The target is a bacterial transcriptional regulator of the XRE family, possibly a single domain of it: MDNINLKFGKKLRQLRTERNMTQEELAEKSGIDYKYLQKLEGQSPSSPTLSTLEKLAVGLDITIIQLLSDIQ

The starting binder is a 120-residue nanobody: QVKLQQSGGGLVQPGGSLRLSCAASESLNDRNLLGWYRQAPGNQRELVATILSDSNIEYADSVKGRFTISRDNAKNTVYLQMNNLEPGDTAVYYCNLLKLSGTEGIRPYWGQGTQVTVSS

Predicted structure:
Amino acid sequence: MDNINLKFGKKLRQLRTERNMTQEELAEKSGIDYKYLQKLEGQSPSSPTLSTLEKLAVGLDITIIQLLSDIQ
Amino acid sequence: QVKLQQSGGGLVQPGGSLRLSCAASESLNDRNLLGWYRQAPGNQRELVATILSDSNIEYADSVKGRFTISRDNAKNTVYLQMNNLEPGDTAVYYCNLLKLSGTEGIRPYWGQGTQVTVSS
Repeated sequence: MDNINLKFGKKLRQLRTERNMTQEELAEKSGIDYKYLQKLEGQSPSSPTLSTLEKLAVGLDITIIQLLSDIQ
Repeated sequence: QVKLQQSGGGLVQPGGSLRLSCAASESLNDRNLLGWYRQAPGNQRELVATILSDSNIEYADSVKGRFTISRDNAKNTVYLQMNNLEPGDTAVYYCNLLKLSGTEGIRPYWGQGTQVTVSS
């Protein structure tokens, strides 16, 4: 099945590491569960909901459009 | 299943203009991230423009000031107005929709592609 979730996880890792953040640090700043963030960036990611996307955008200090752009 | 039907491509001289259209089979709303990508022969597909709302728009640097993305939710359509076209804009242009759901996550949909050729 399609890898939009894997592509998102790769973009998320890129954005996080560019800002020198650990997964734990991003989870804390986003207000999401650390294990859930690990899953999003992992090999079998779940698909993030809109609420999760909004929280991640806040934690990374970017917009949702920046979070999702060019993930295809 | 959302279907995206594209129209409006063609052949144009440098400096010319074209408008691409992409009609969705479902109502568009603020949970739909719409965009245009393009792919020239021998190149990877690249983002051209993307829109979530009138105040949330991103453009590739190469098209800023020349291209304008817009959407008309009443017609379920997204547009790409392309002005001052250059030979480097020659590509197949693809409409993309990312459906953002509270329960189902991210769902991508693609249009069929339309050729834009800029040639003297």

The site combines hydrophobic residues on the target's helices, including Ile4, Leu50, Ile65 and Leu68, with its loop residues Ser47 to Thr49 and its tail, Ser69 to Gln72. The nanobody's first two binding loops, CDR1 and CDR2, gather around target Ile65. CDR3 reaches across target Ile4, Pro48 and Leu50, and the framework meets the tail.

Numbering is sequential along each chain, with no antibody scheme, and residues are the binder's unless marked as the target's. Every structure and binding outcome here is computed, and none is measured. Each round changes the best design so far, called the template.

## Round 1: position 102

With glycine 102 to arginine, the binder is predicted to bind the target far more tightly. In CDR3, Gly102 only grazes target Thr49, whereas Arg102 lies against target Leu50, plausibly covering it with its aliphatic stem.

Elsewhere, Glu58 gains a hydrogen bond to target Ser69, and Leu98 and Ile106 meet target Ile4. Tyr37 loses its hydrogen bond to the backbone of target Asp70, and Ile106 leaves target Phe8 and Leu53. This variant becomes the template.

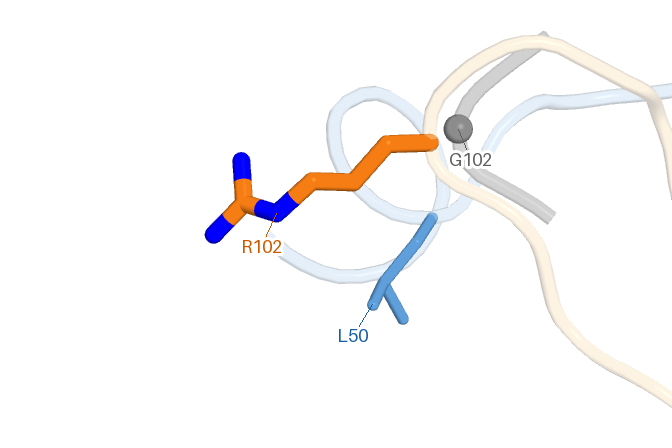
Glycine 102 to arginine beside target Leu50, with the old residue gray, the new one orange and the target blue. The close-ups each come from a single predicted structure, whose polar contacts are dashed; a bond that most other predictions lack is treated as absent in the text.

## Round 2: position 106

Binding is evaluated for isoleucine 106 to threonine, which is predicted to hurt it severely. In CDR3, Ile106 rests on target Ile4 and Pro48, and its backbone hydrogen-bonds to target Ser47. The variant cannot be placed reliably on the target, so its contacts are unknown. Threonine may be too short and polar for this hydrophobic patch, and the template stays.

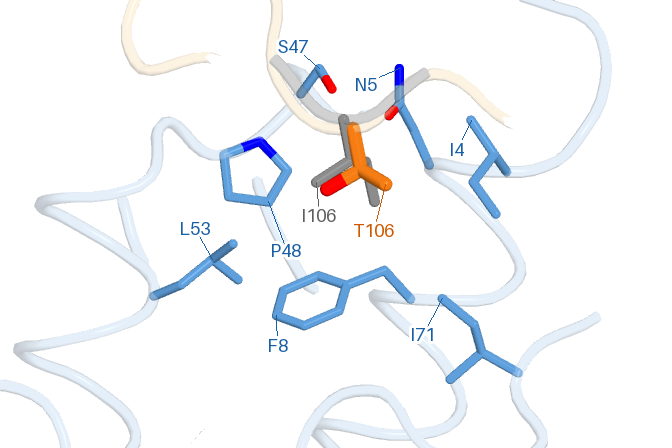
Isoleucine 106 to threonine, laid onto the template's pose near target Ile4, Ser47 and Pro48.

## Round 3: positions 33 and 104

For the variant with leucine 33 to proline and glutamate 104 to threonine, predicted binding is far worse. Leu33 in CDR1 contacts target Ile65 and Leu68, while Glu104 in CDR3 has no lasting partner. No dependable complex emerges, and neither change is kept. Proline could remove packing and distort the backbone, but its effect is not isolated.

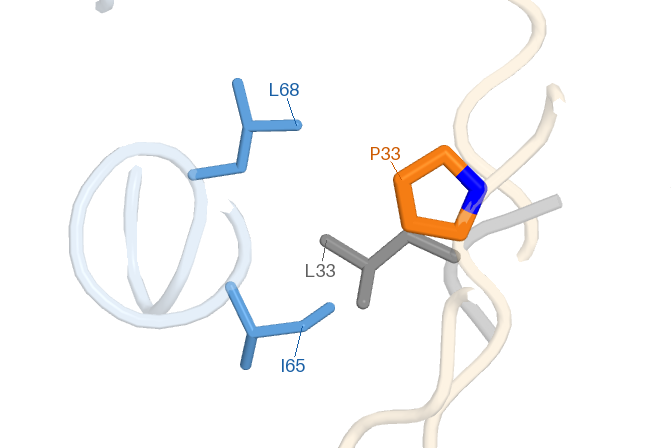
Leucine 33 to proline, with target Ile65 and Leu68.

## Round 4: positions 105 and 106

Glycine 105 to threonine with isoleucine 106 to glutamate greatly impairs modelled binding. In the template, Gly105 skims target Ser47 and Pro48, next to the packing of Ile106. The variant's position is uncertain, and it is dropped. A charge on a hydrophobic patch could be responsible, as could the loss of glycine's flexibility.

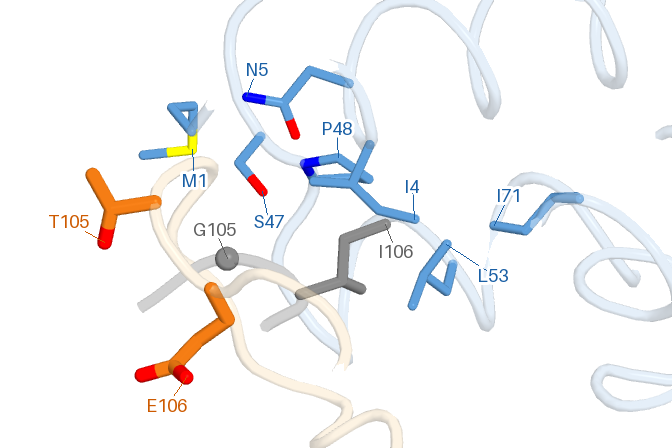
Glycine 105 to threonine and isoleucine 106 to glutamate, overlaid on the template's pose by target Ile4, Ser47 and Pro48.

## Round 5: positions 58 and 104

Put simply, glutamate 58 to isoleucine with glutamate 104 to glutamine is expected to make this binder stick more tightly. In CDR2, Ile58 keeps glutamate's contacts with target Ile65 and Gln66 but gives up the hydrogen bond to target Ser69. Gln104 brushes target Pro48 and Thr49, where Glu104 has no steady contact.

A nonpolar neighbor may suit target Ile65 better, or removing two negative charges may help. The effects cannot be separated, and both changes enter the template.

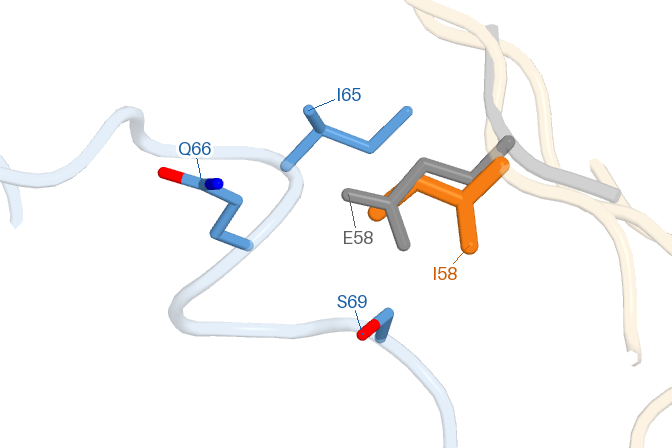
Glutamate 58 to isoleucine, with target Ile65, Gln66 and Ser69.

## Round 6: position 102

With arginine 102 to serine, the modelled binder appears to bind less tightly. In the current template, Arg102 both covers target Leu50 and forms a salt bridge with target Glu54. Ser102 scarcely reaches target Thr49 and Leu50, which suggests that length and charge are useful here. Leu98 also trades target Ile4 and Leu68 for Ile71, and Ile106 regains target Leu53. Arg102 is retained.

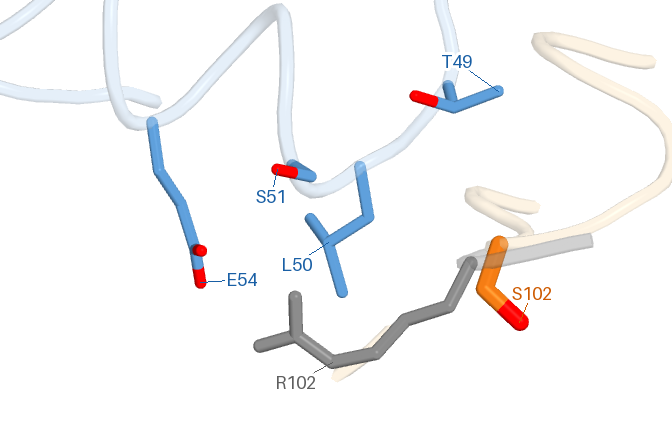
Arginine 102 to serine, with target Thr49, Leu50, Ser51 and Glu54.

## Round 7: position 56

Binding is computed for asparagine 56 to glycine, which neither helps nor hurts appreciably. Asn56 in CDR2 leans on target Ile65, and glycine keeps only a trace of that contact. Leu52 now settles against the same target residue, perhaps compensating. The template keeps Asn56.

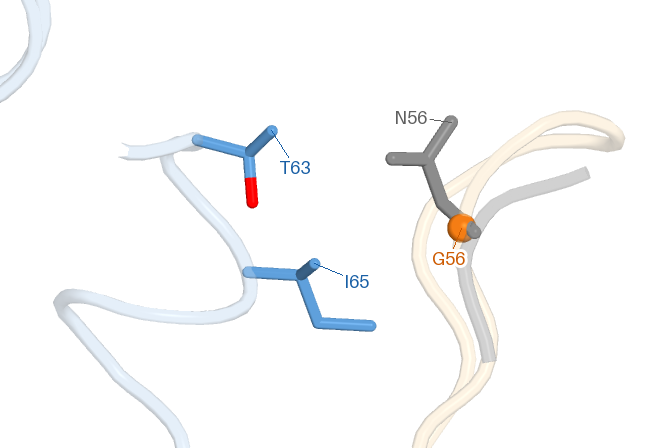
Asparagine 56 to glycine, with target Thr63 and Ile65.

## Round 8: position 106

For the isoleucine 106 to tyrosine variant, the predicted interface is much weaker. No reliable structure shows whether the contacts with target Ile4, Ser47 and Pro48 survive. Since both a large aromatic ring and the small threonine fare badly, the site probably selects for shape as well as hydrophobicity. Ile106 stays.

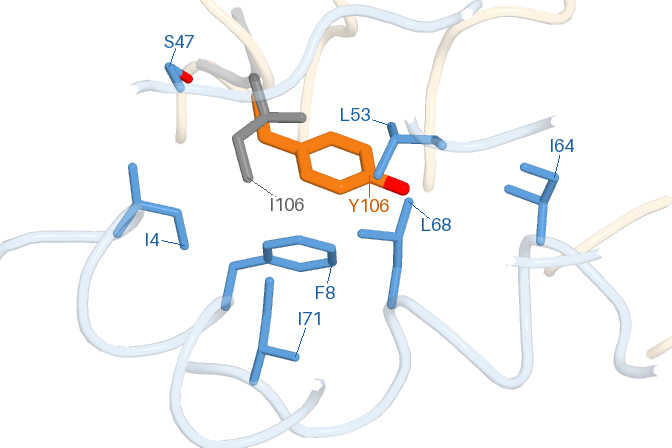
Isoleucine 106 to tyrosine, laid onto the template's pose among target Ile4, Phe8, Leu53 and Leu68.

## Round 9: positions 105 and 106

Glycine 105 to threonine with isoleucine 106 to valine sharply impairs predicted binding. The variant has no trustworthy placement and is set aside. Valine is just one carbon smaller than isoleucine, so either the fit against target Ile4 and Pro48 is exacting, or Thr105 disturbs the loop, or both.

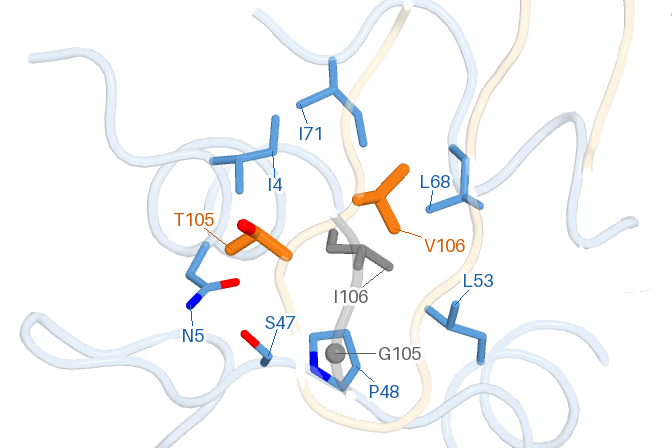
Glycine 105 to threonine and isoleucine 106 to valine, with target Ile4, Ser47 and Pro48.

## Round 10: positions 98 and 106

Leucine 98 to isoleucine with isoleucine 106 to asparagine is expected to make the binder stick far less tightly. Both original CDR3 residues touch target Ile4, and Leu98 also meets target Leu68. The new contacts are unresolved. A polar Asn106 is a plausible cause, though branching nearer the backbone at 98 may contribute. The template stands.

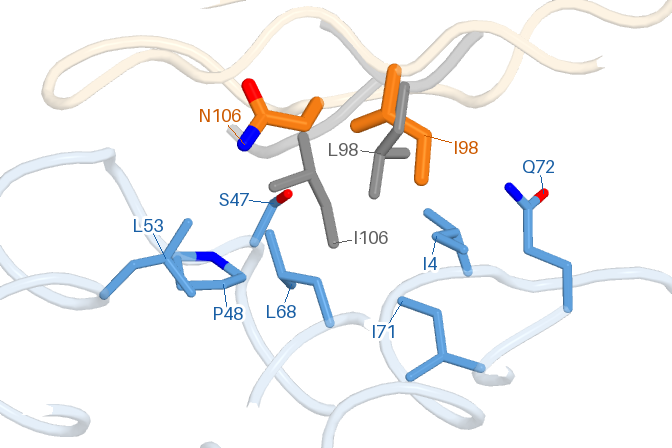
Leucine 98 to isoleucine and isoleucine 106 to asparagine, overlaid on the template's pose by target Ile4, Pro48 and Leu68.

## Round 11: positions 105 and 106

With glycine 105 to asparagine and isoleucine 106 to serine, the binder is predicted to bind much less tightly. Its orientation is uncertain, and both changes are discarded. Serine probably cannot replace isoleucine's packing against target Ile4 and Pro48, in line with round 2. The contribution of Asn105 is unknown.

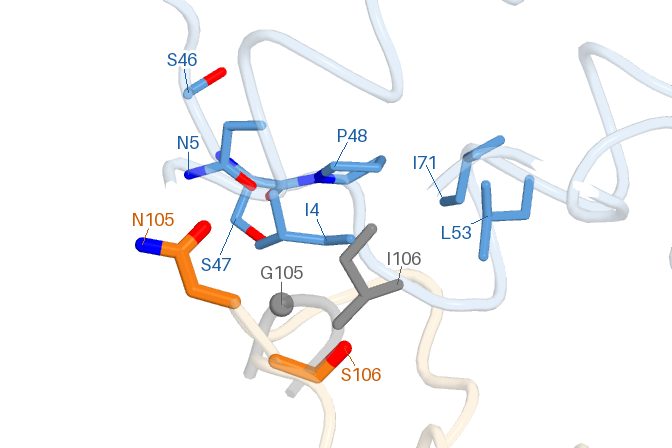
Glycine 105 to asparagine and isoleucine 106 to serine, laid onto the template's pose near target Ile4, Ser47 and Pro48.

## Round 12: positions 50 and 105

Binding is modelled for threonine 50 to tryptophan with glycine 105 to glutamine, which together hurt it greatly. Thr50 in CDR2 sits against target Ile65, where an indole ring may not fit. Gln105 could also crowd target Ser47 and Pro48. No credible complex distinguishes these possibilities, and the template is unchanged.

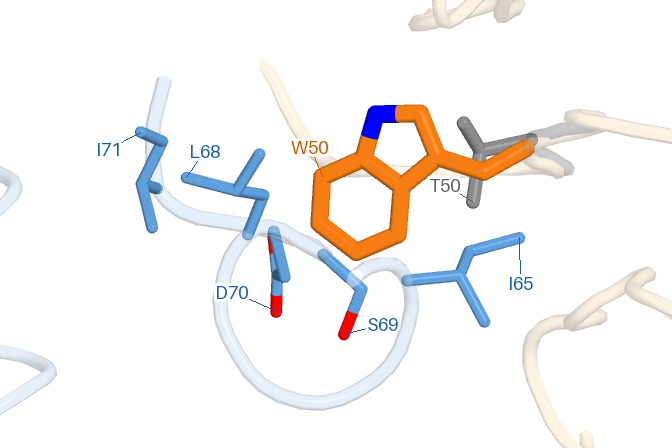
Threonine 50 to tryptophan, overlaid on the template's pose beside target Ile65, Leu68 and Ser69.

## Round 13: positions 50 and 98

For the variant with threonine 50 to lysine and leucine 98 to methionine, computed binding is far worse. Lysine would bring a charge near target Ile65, and methionine would put a more flexible chain against target Ile4 and Leu68. Either might be costly, but the bound arrangement is unresolved. Neither is carried forward.

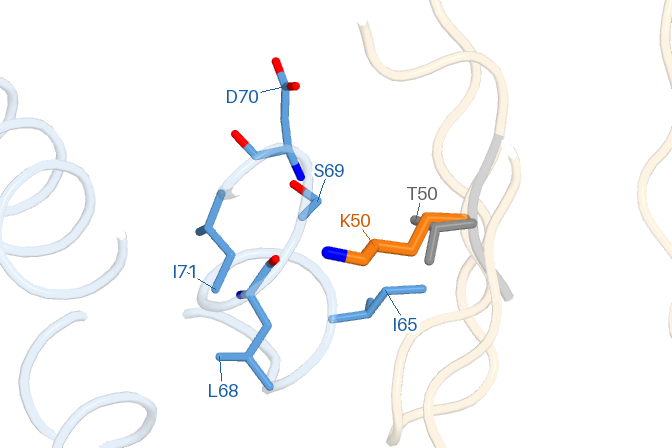
Threonine 50 to lysine, laid onto the template's pose beside target Ile65, Leu68 and Asp70.

## Round 14: position 51

Isoleucine 51 to valine leaves predicted binding about where it is. Both residues make only glancing contact with target Ile65 from CDR2, and both are branched and hydrophobic, so the interface probably loses little. The template keeps Ile51.

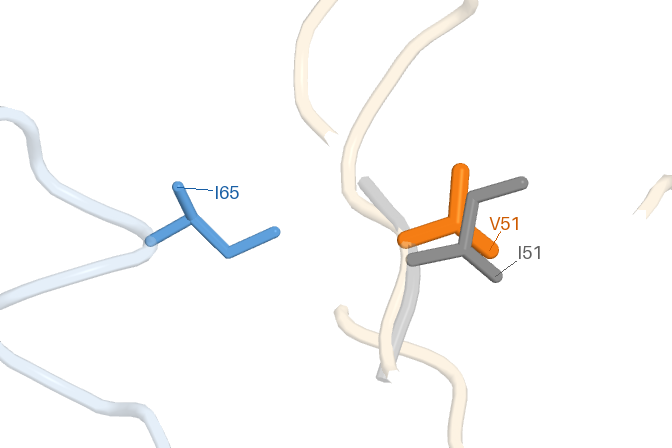
Isoleucine 51 to valine, with target Ile65.

## Round 15: positions 52 and 105

Leucine 52 to arginine with glycine 105 to asparagine is expected to make the binder stick much less tightly. Leu52 in CDR2 lightly touches target Ile64 and Ile65, a nonpolar surface that may disfavor arginine. However, Gly105 is also lost, and the variant cannot be positioned with confidence, so the cause remains open. The template stays.

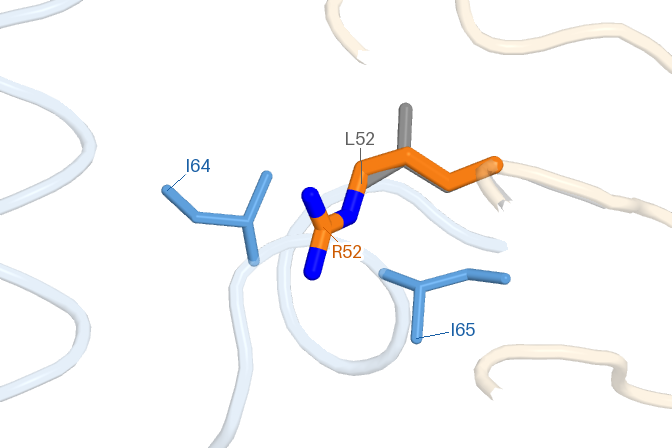
Leucine 52 to arginine, overlaid on the template's pose by target Ile64 and Ile65.

## Round 16: positions 98 and 106

With leucine 98 to glycine and isoleucine 106 to leucine, the modelled binder appears to bind far less tightly. Glycine removes the side chain that meets target Ile4 and Leu68, and Leu106 alters the shape presented to target Ile4 and Pro48. The new contacts are unknown, and this pair cannot show whether Leu106 alone is tolerated. Both are dropped.

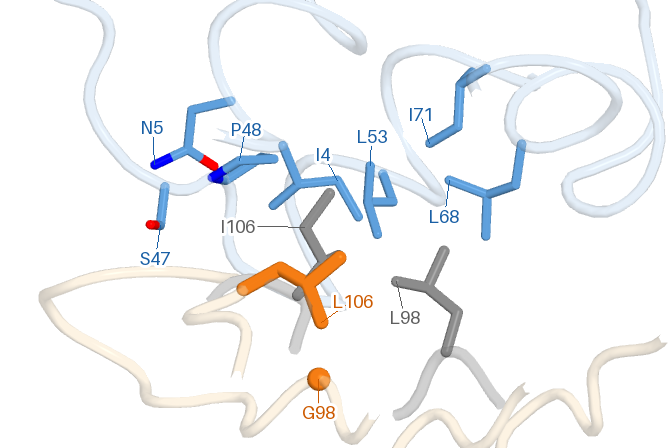
Leucine 98 to glycine and isoleucine 106 to leucine, with target Ile4, Pro48 and Leu68.

## Round 17: position 51

Binding is evaluated for isoleucine 51 to proline, which is predicted to hurt it severely. The variant has no reliable placement, and the faint contact of Ile51 with target Ile65 does not explain the loss. Since valine is tolerated, proline's ring and missing amide hydrogen probably disrupt the backbone supporting CDR2. Ile51 remains.

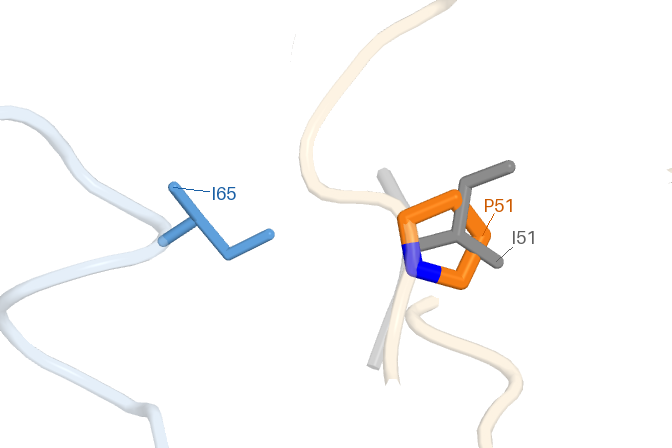
Isoleucine 51 to proline, laid onto the template's pose near target Ile65.

## Round 18: position 96

For the asparagine 96 to serine variant, predicted binding is better. Asn96 in CDR3 hydrogen-bonds to target Gln72, which Ser96 hardly touches. In exchange, Tyr37 hydrogen-bonds to the backbone of target Gln72, the backbone of Leu97 bonds to the same residue, and Leu98 adds contact with target Ile71. The smaller side chain may let the target's tail settle closer. Ser96 enters the template.

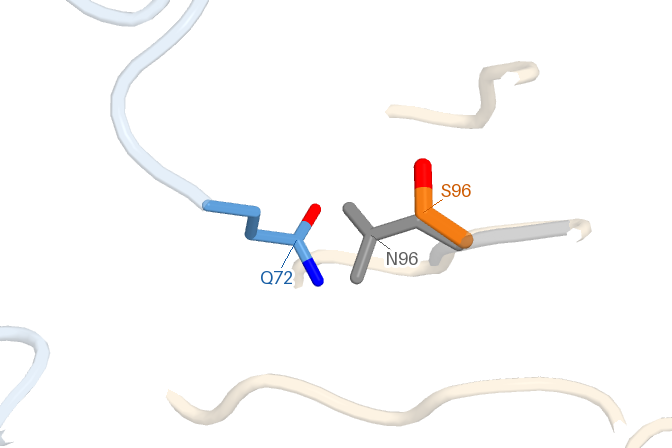
Asparagine 96 to serine, with target Gln72.

## The resulting design

The best design comes from round 18 and is predicted to bind far better than the start, with a confidently modelled interface. It carries glycine 102 to arginine, glutamate 58 to isoleucine, glutamate 104 to glutamine and asparagine 96 to serine.

Its sequence is: QVKLQQSGGGLVQPGGSLRLSCAASESLNDRNLLGWYRQAPGNQRELVATILSDSNIIYADSVKGRFTISRDNAKNTVYLQMNNLEPGDTAVYYCSLLKLSRTQGIRPYWGQGTQVTVSS

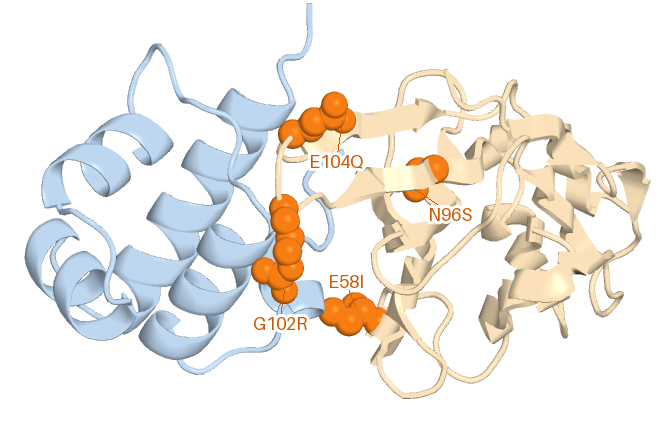
The whole final complex, with the target pale blue, the binder pale orange and side chains that differ from the start as orange spheres.

## What the target wants

The predictions favor closely fitted hydrophobic side chains. Ile106 covers target Ile4 and Pro48, while Leu98 and Leu100 together span target Ile4, Leu50, Leu68 and Ile71. Leu33, Thr50 and Ile58 surround target Ile65, although the gain with Ile58 is seen only alongside Gln104. Backbone hydrogen bonds from Ser101 to target Leu50 and from Ile106 to target Ser47 accompany this packing.

Around that core, the models favor arginine at 102, which can both lie on target Leu50 and pair with target Glu54. They also prefer the small serine to asparagine at 96, with target Gln72 hydrogen-bonded by Tyr37, Arg45 and the backbones of Leu97 and Tyr109.

The clearest changes to avoid are threonine or tyrosine at 106, proline at 51, and glycine or serine at 102. Every variant that replaces Ile106 is predicted to bind far worse. The same holds for Gly105, Leu98, Thr50, Leu33 and Leu52, but these change only in pairs, so keeping them is the cautious choice and their individual importance remains unproven.